# An antibody Fv on the helical face of an anti-sigma factor antagonist

The surface in front of us is mostly helical, with some loop alongside, and it mixes leucines and threonines with several arginines. It belongs to an anti-sigma factor antagonist from an Acidobacteriota bacterium, and our binder, an antibody Fv, covers it with loops from both VH and VL. Every structure and binding outcome here is a computer prediction, and none is measured.

The target sequence: MARRHTRLTPKLRGNSVPLSLTACAVGSVTIIRCSGRIVTGAEADGLRRHVSTLLPDCRDIVLHLGSVAFIDSTGMGTLARLLTSARRCGGDVKLCNVTGEILKVLHITRLNTLFQIHESEEAAVSSFSQGMPGRRVARV

The starting binder: VH: DVQLQESGPGLVKPSQSLSLTCSVTGYSLTSGAFWSWIRQFPGNKLEWMGYIDFDGYTDFNPSLKSRFSITRDTSKNQFFLKLNSVTTEDTATYYCTRAIQGEGPADFWGQGTSVTVSS VL: DIQLTQTTSSLSASLGDRVTISCRASQDVLLFLNWYQQKPDGTVKLLIYYSDRLHSGVPSRFTASGSGRDYSLAISNLEQEDIATYFCQQILFSPDTFGGGTKLEIK

Co-folded model of the target and the binder:
């Protein structure tokens, strides 16, 4: 079945990763780099579940959207609920590298005004220390 | 010490344009905030009209269609409302407000300026 | 547009009382609901934002709660200065919308 593994692997790769998430930490801030589409189905559910495993302990979160091609209405609702969940824990979700296309999509709701949106990961991470006194409850 | 102050004519004739100025002190228009116009009709109904943000982008209430625009002069730290083809139904008290990006509420309001559109 | 309904348009109470003002949204606004106080002279101040957070400088006798579609503002130990009209606002959906207001009078 060696040739079947080869045939399945390319086909599955072409269709199997519509949203890819990679995460790293800078101090107490978790950066999630999103690539693909944030849409109804496994994509939005996967993002929601990943962030759920971080909260409440890792509650200072940056979403890098620079490689996101599209967000549908379910994806928008997911982003809004992530924001709410982090803020209830005393943290926040901040966005960086938002393309003009994605910013237009955010304007369908007021998410463009409710999220802090930064030009870079570095700026977004820095903003957590500037806005809070440096501990989890009052830390930044 | 953030302060917002509306100014402009209190009386406008139907079919003319209404122009108002919001003068801002204590905070730069180009610092991470959204600058809005909100009006209050007789009978207390409040209506959000639109904003201009720190980068100069605008978003407007669809109810105003193409009659409404917001501009700014960052060197004077002022932003402006223009409403074309007014009718008596545009009679209201007009407020300008600030909202910080990432927070959301209108945390500073001007004192309001009363505008009557005469029939 | 999201409609916010404040079913009580006018409310009369005595000094020292506790009152509750309700606001119901036509859709879930995910805690993105604010409360404002408008004094009789027309001045407007933010009281509560994000459903239950007290704005800087607002007395602790103001409290708020809610989630989903249903939100409320409570005022304890009413004082003369609390004579005002109170508005809720949602800011999740564009355009922003306000409740019709609840006028509080002290008898």

Numbering runs sequentially along each chain, with no antibody scheme. Binder residues carry VH or VL; all others are the target's.

At the outset, VL lies across the stretch from Ala80 to Arg88 and reaches Arg110 and Leu114, while VH meets Asn112, Thr113 and Arg87. We compare each candidate with the reference, the best design so far, beginning with this one.

## CDR-H3 and the VL loops

With VH glycine 104 changed to aspartate, the predicted association deteriorates sharply. The glycine only brushes Leu114. The aspartate finds no steady partner, and VL Leu30 comes away from Ala80. Perhaps this point in CDR-H3 needs glycine's small size or its backbone freedom. We keep the starting design.

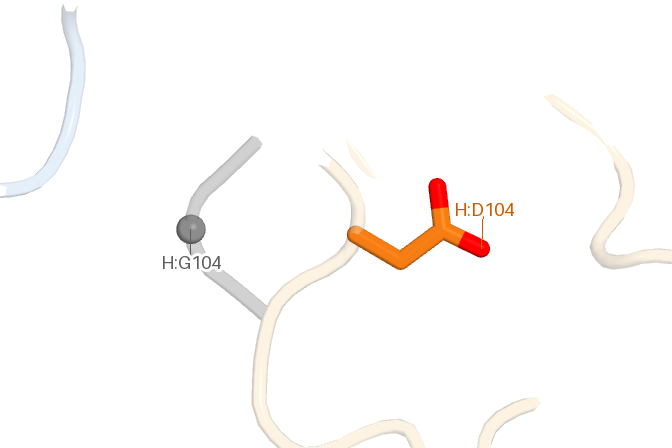
VH glycine 104 to aspartate, with the old binder laid onto the new pose and no target residue near enough to draw; close-ups show old side chains in gray, new ones in orange and the target in blue. Dashes in these pictures mark polar contacts in a single prediction; a bond that most other predictions lack is treated as absent in the text.

Once we change VL leucine 31 to glutamate and VL aspartate 52 to serine, the modelled interaction is strengthened. The leucine rests against Thr84 and Arg88. Glutamate keeps the Thr84 contact and forms a salt bridge with Arg88, although VH Tyr51 loses its packing on Thr113. Position 52 has no steady contact either way. The charge pair is the likely explanation, but the changes come together, so we cannot divide the credit. Both enter the reference.

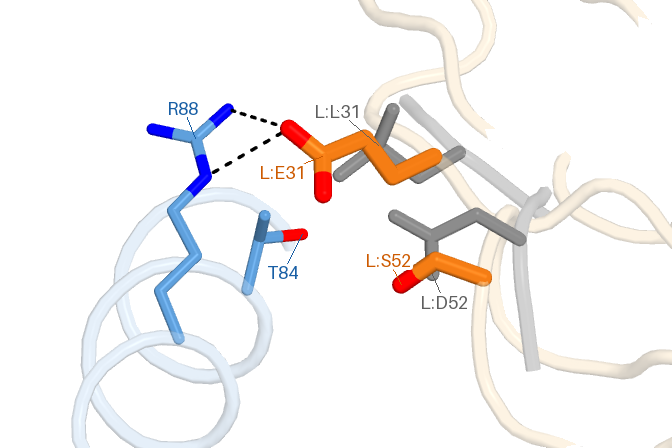
VL leucine 31 to glutamate and VL aspartate 52 to serine, shown with Thr84 and Arg88.

Next comes VH threonine 58 to isoleucine with VL isoleucine 91 to valine, and this candidate is predicted to bind about as strongly as the reference. Position 58 stays out of steady contact. The shorter valine only grazes Leu114 and Arg110, where isoleucine sits firmly on Leu114. The pose shifts: VH Tyr51 regains Thr113, VL Tyr50 loses a hydrogen bond to Arg87, and VL Arg53 packs against Arg87 despite their like charges. Gains and losses may cancel, and we adopt neither change.

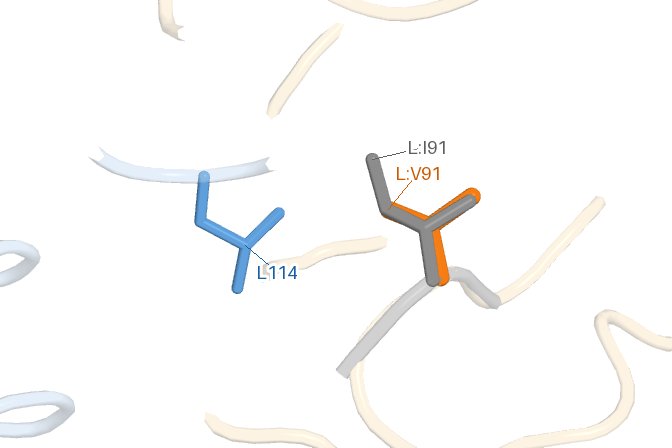
VL isoleucine 91 to valine, shown with Leu114.

If we change VL histidine 55 to glutamine, the binder is expected to bind much less strongly. The histidine has no steady contact with the target, yet the candidate cannot be placed with confidence. The contacts do not explain this, and the histidine stays.

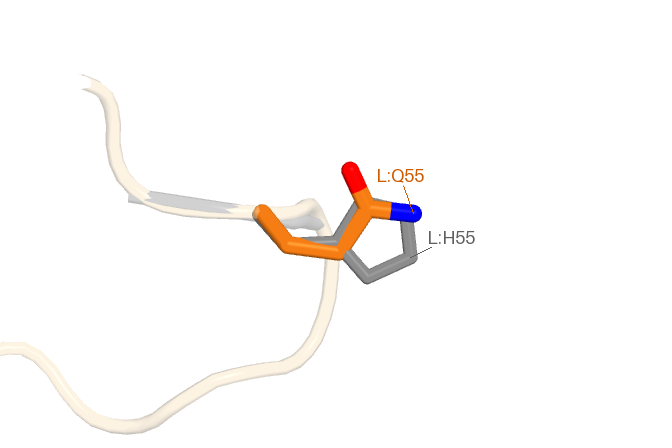
VL histidine 55 to glutamine, laid onto the earlier pose, with no target residue near enough to draw.

## Around Arg110

With VH serine 31 to histidine and VL aspartate 96 to asparagine, the computed association falls off steeply. The serine has no steady target contact, while the aspartate forms a salt bridge with Arg110. Asparagine removes that charge, but the pose becomes too uncertain to read, and either change could be responsible. We leave both behind.

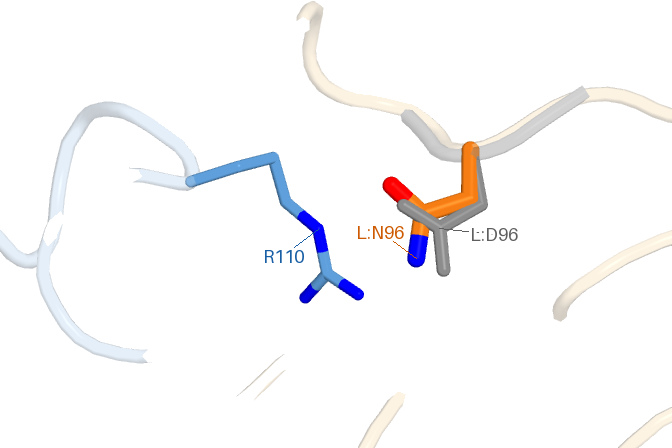
VL aspartate 96 to asparagine, laid onto the earlier pose beside Arg110.

Once VH proline 105 becomes alanine and VL serine 94 becomes asparagine, the predicted interaction grows stronger. Position 105 makes no steady contact before or after. Asparagine lies against Arg110, as serine does, and VH Tyr51 settles back onto Thr113. A larger polar side chain may fit Arg110 better, or losing the proline may relax CDR-H3; these contacts cannot tell us which. The pair joins the reference.

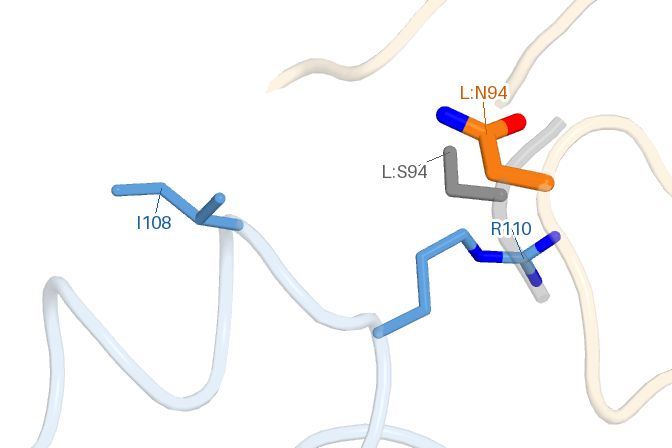
VL serine 94 to asparagine, shown with Ile108 and Arg110.

Now take VH serine 28 to glycine with VL asparagine 94 to aspartate: this candidate is predicted to bind less strongly. Position 28 has no steady contact in either form. Aspartate packs against Arg110 much as asparagine does, with no salt bridge. So an acid beside an arginine need not pair with it, though the loss could also come from the glycine. The reference stands.

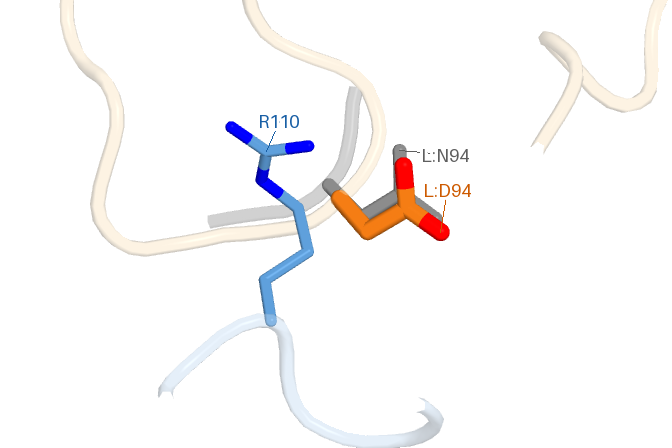
VL asparagine 94 to aspartate, shown with Arg110.

## The leucine patch and its neighbors

If VL phenylalanine 32 is changed to leucine, the binder is expected to hold the target far more weakly. The ring spans Leu83 and Leu114. Leucine keeps Leu114 but trades Leu83 for Thr84, and the pose moves. Both side chains are hydrophobic, so what matters is probably the ring's reach and flat shape. We keep phenylalanine.

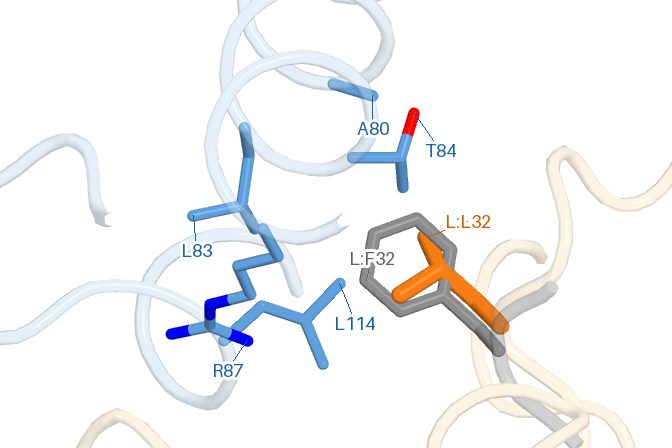
VL phenylalanine 32 to leucine, among Ala80, Leu83, Thr84, Arg87 and Leu114.

With VH glycine 104 to leucine and VL phenylalanine 93 to leucine, the modelled association deteriorates badly. In the reference, the glycine just grazes Thr113 and the phenylalanine has no steady contact. The candidate has no reliable pose, and we drop it. Alongside the earlier aspartate, this suggests little room at VH position 104, though the VL change may contribute.

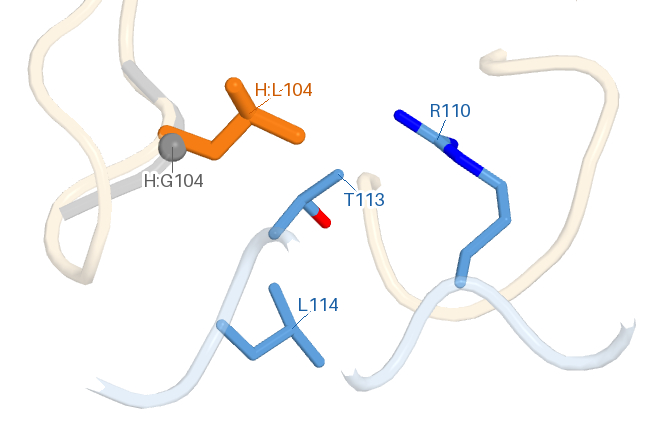
VH glycine 104 to leucine, shown with Arg110, Thr113 and Leu114.

## Arg110 and the Asn112 edge

Once VL aspartate 96 is changed to valine, the predicted interaction is strengthened. The salt bridge with Arg110 gives way to packing against that same residue. The backbone of VL Ile91 gains a hydrogen bond to Arg110, while VH Trp48 loses its contact there.

Arginine has a hydrocarbon stem as well as a charged tip, and burying an aspartate costs it its water. Valine plausibly offers a nonpolar surface without that cost. The earlier asparagine, still polar and accompanied by another change, would offer no such surface. Valine enters the reference.

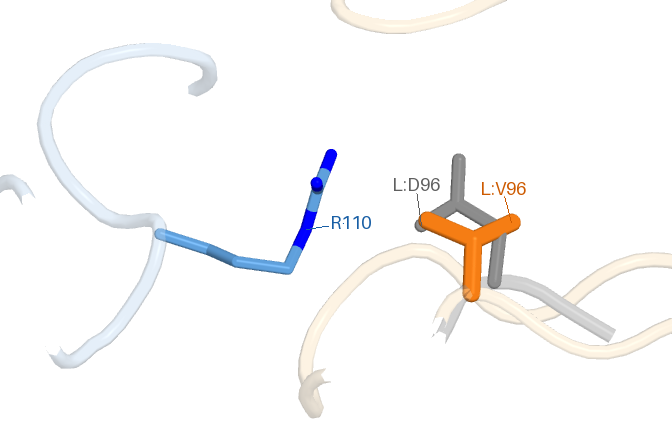
VL aspartate 96 to valine, shown with Arg110.

For VH tyrosine 51 to phenylalanine with VH phenylalanine 54 to histidine, the prediction is much weaker binding than the reference. The ring at 51 still rests on Thr113, but without its hydroxyl it cannot hydrogen-bond to Asn112. Position 54 has no steady contact either way. Elsewhere, VL Val96 leaves Arg110 and VL Tyr50 gains a hydrogen bond to Thr84. The missing hydroxyl is the natural suspect, although it is not tested alone. Neither change is kept.

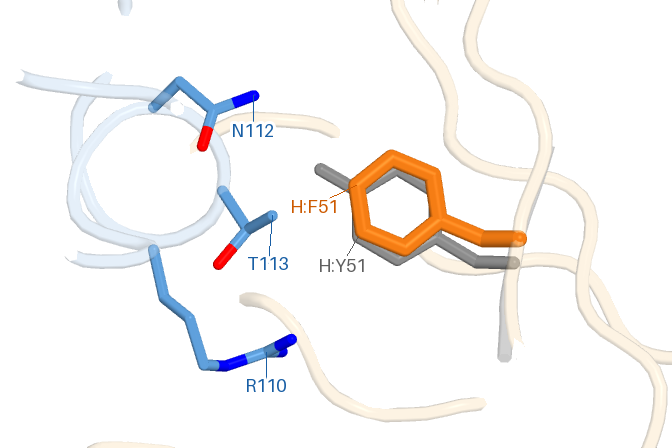
VH tyrosine 51 to phenylalanine, shown with Arg110, Asn112 and Thr113.

## The helix from Ala80 to Arg88

If we change VL phenylalanine 32 to isoleucine and VL leucine 92 to methionine, the binder is expected to bind less strongly. Isoleucine, like leucine before it, contacts Thr84 and Leu114 and misses Leu83. Methionine turns glancing contacts with Ala80 and Leu111 into real packing.

The pose shifts, bringing a salt bridge from VL Asp28 to Arg81 and a hydrogen bond from VL Asn94 to Arg110. But VL Leu30 loses Ala80 and its backbone bond to Thr84, and VH Tyr51 slips off Thr113. The new contacts apparently cannot repay these losses, and the reference stays.

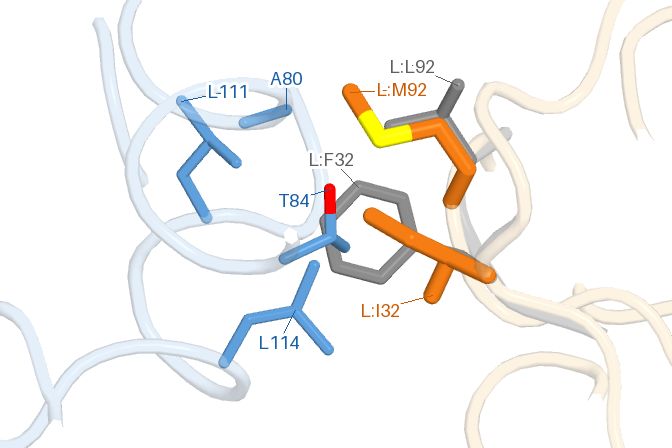
VL phenylalanine 32 to isoleucine and VL leucine 92 to methionine, with the old binder laid onto the new pose, beside Ala80, Thr84, Leu111 and Leu114.

With VH glycine 102 to phenylalanine and VL leucine 30 to serine, the computed association weakens greatly. The glycine's backbone hydrogen-bonds to Arg87 and to the backbone of Thr113. The leucine covers Ala80 and Arg81, with its own backbone bonded to Thr84. No trustworthy pose emerges. A ring could crowd the first site and serine could leave the second uncovered, so we cannot assign the blame, and we discard both.

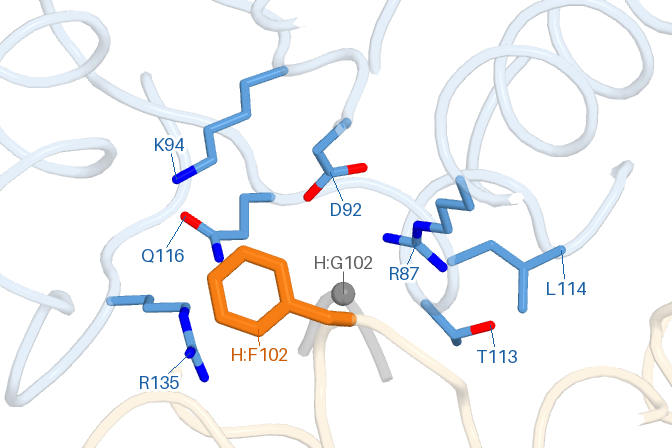
VH glycine 102 to phenylalanine, laid onto the earlier pose among Arg87, Asp92, Lys94, Thr113, Leu114, Gln116 and Arg135.

## The VH side, from His107 to Thr113

Once VH aspartate 59 becomes lysine and VL phenylalanine 93 becomes leucine, the predicted interaction is severely undermined. The aspartate only brushes His107, whereas lysine packs on Ile108 and hydrogen-bonds to its backbone. Position 93 swaps a light touch on Arg110 for one on Thr109. Meanwhile VH Tyr51 again loses its hydrogen bond to Asn112, which may outweigh the new contacts. VL Leu93 also appears in an earlier, much weaker candidate, so it too is suspect. We keep neither change.

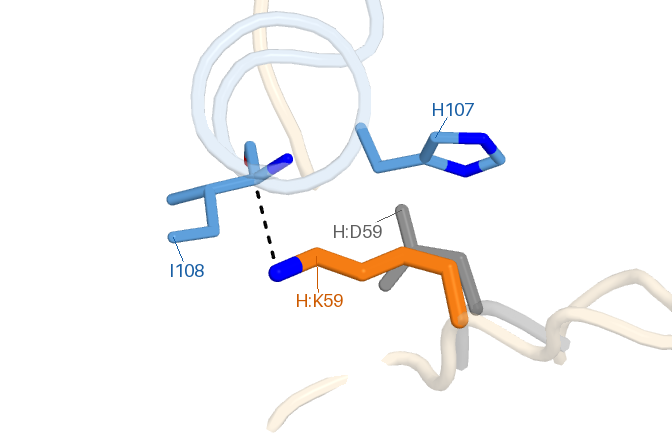
VH aspartate 59 to lysine, shown with His107 and Ile108.

The candidate with VH phenylalanine 34 to isoleucine is predicted to bind less strongly than the reference. Both residues pack against Thr113, so the contacts alone do not explain the difference. The flat ring may simply fit better than a branched chain, and it stays.

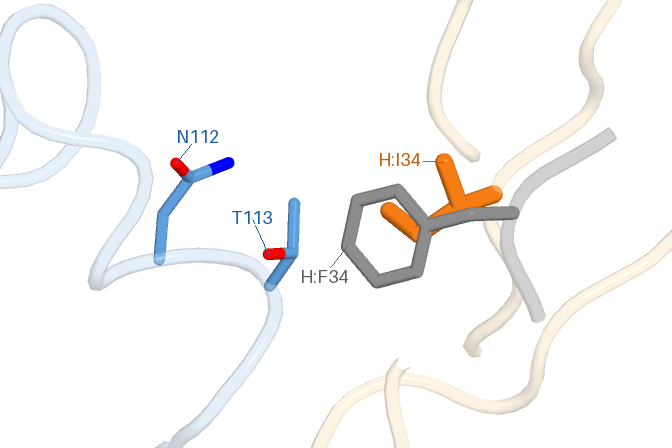
VH phenylalanine 34 to isoleucine, shown with Asn112 and Thr113.

## What this surface asks for

The best design overall carries VH proline 105 to alanine and, in VL, leucine 31 to glutamate, aspartate 52 to serine, serine 94 to asparagine and aspartate 96 to valine. It is predicted to bind far better than the start, with a confidently modelled interface.

Its sequence: VH: DVQLQESGPGLVKPSQSLSLTCSVTGYSLTSGAFWSWIRQFPGNKLEWMGYIDFDGYTDFNPSLKSRFSITRDTSKNQFFLKLNSVTTEDTATYYCTRAIQGEGAADFWGQGTSVTVSS VL: DIQLTQTTSSLSASLGDRVTISCRASQDVLEFLNWYQQKPDGTVKLLIYYSSRLHSGVPSRFTASGSGRDYSLAISNLEQEDIATYFCQQILFNPVTFGGGTKLEIK

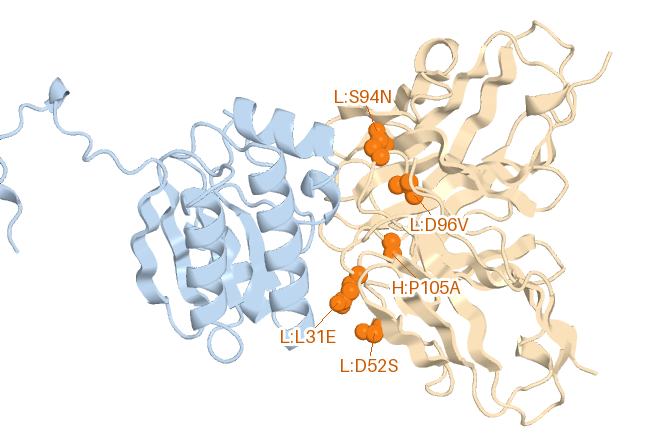
The whole final complex, with the target in pale blue, the binder in pale orange and side chains that differ from the start as orange spheres.

The predictions favor an aromatic ring at VL 32 spanning Leu83 and Leu114, with VL Ile91 beside it on Leu114 and VL Leu30 over Ala80 and Arg81. On the VH side, they favor phenylalanine at 34 against Thr113 and tyrosine at 51, whose hydroxyl reaches Asn112. VH Gln101 bonds to the backbone of Asn112, and the backbone of VH Gly102 holds Arg87 and Thr113.

The arginines call for different treatment. At Arg88, the favored design offers a salt bridge from glutamate at VL 31. At Arg110, it offers neutral packing, from valine at VL 96 and, less certainly, asparagine at VL 94.

The predictions argue against trading the rings at VL 32 and VH 34 for branched side chains, against adding bulk at VH Gly104, and against glutamine at VL 55, even though the histidine there has no steady contact. With less certainty, because the evidence comes from paired changes, they also discourage altering VH Gly102, VL Leu30 or VL Phe93, and any change that costs the hydrogen bond from VH Tyr51 to Asn112.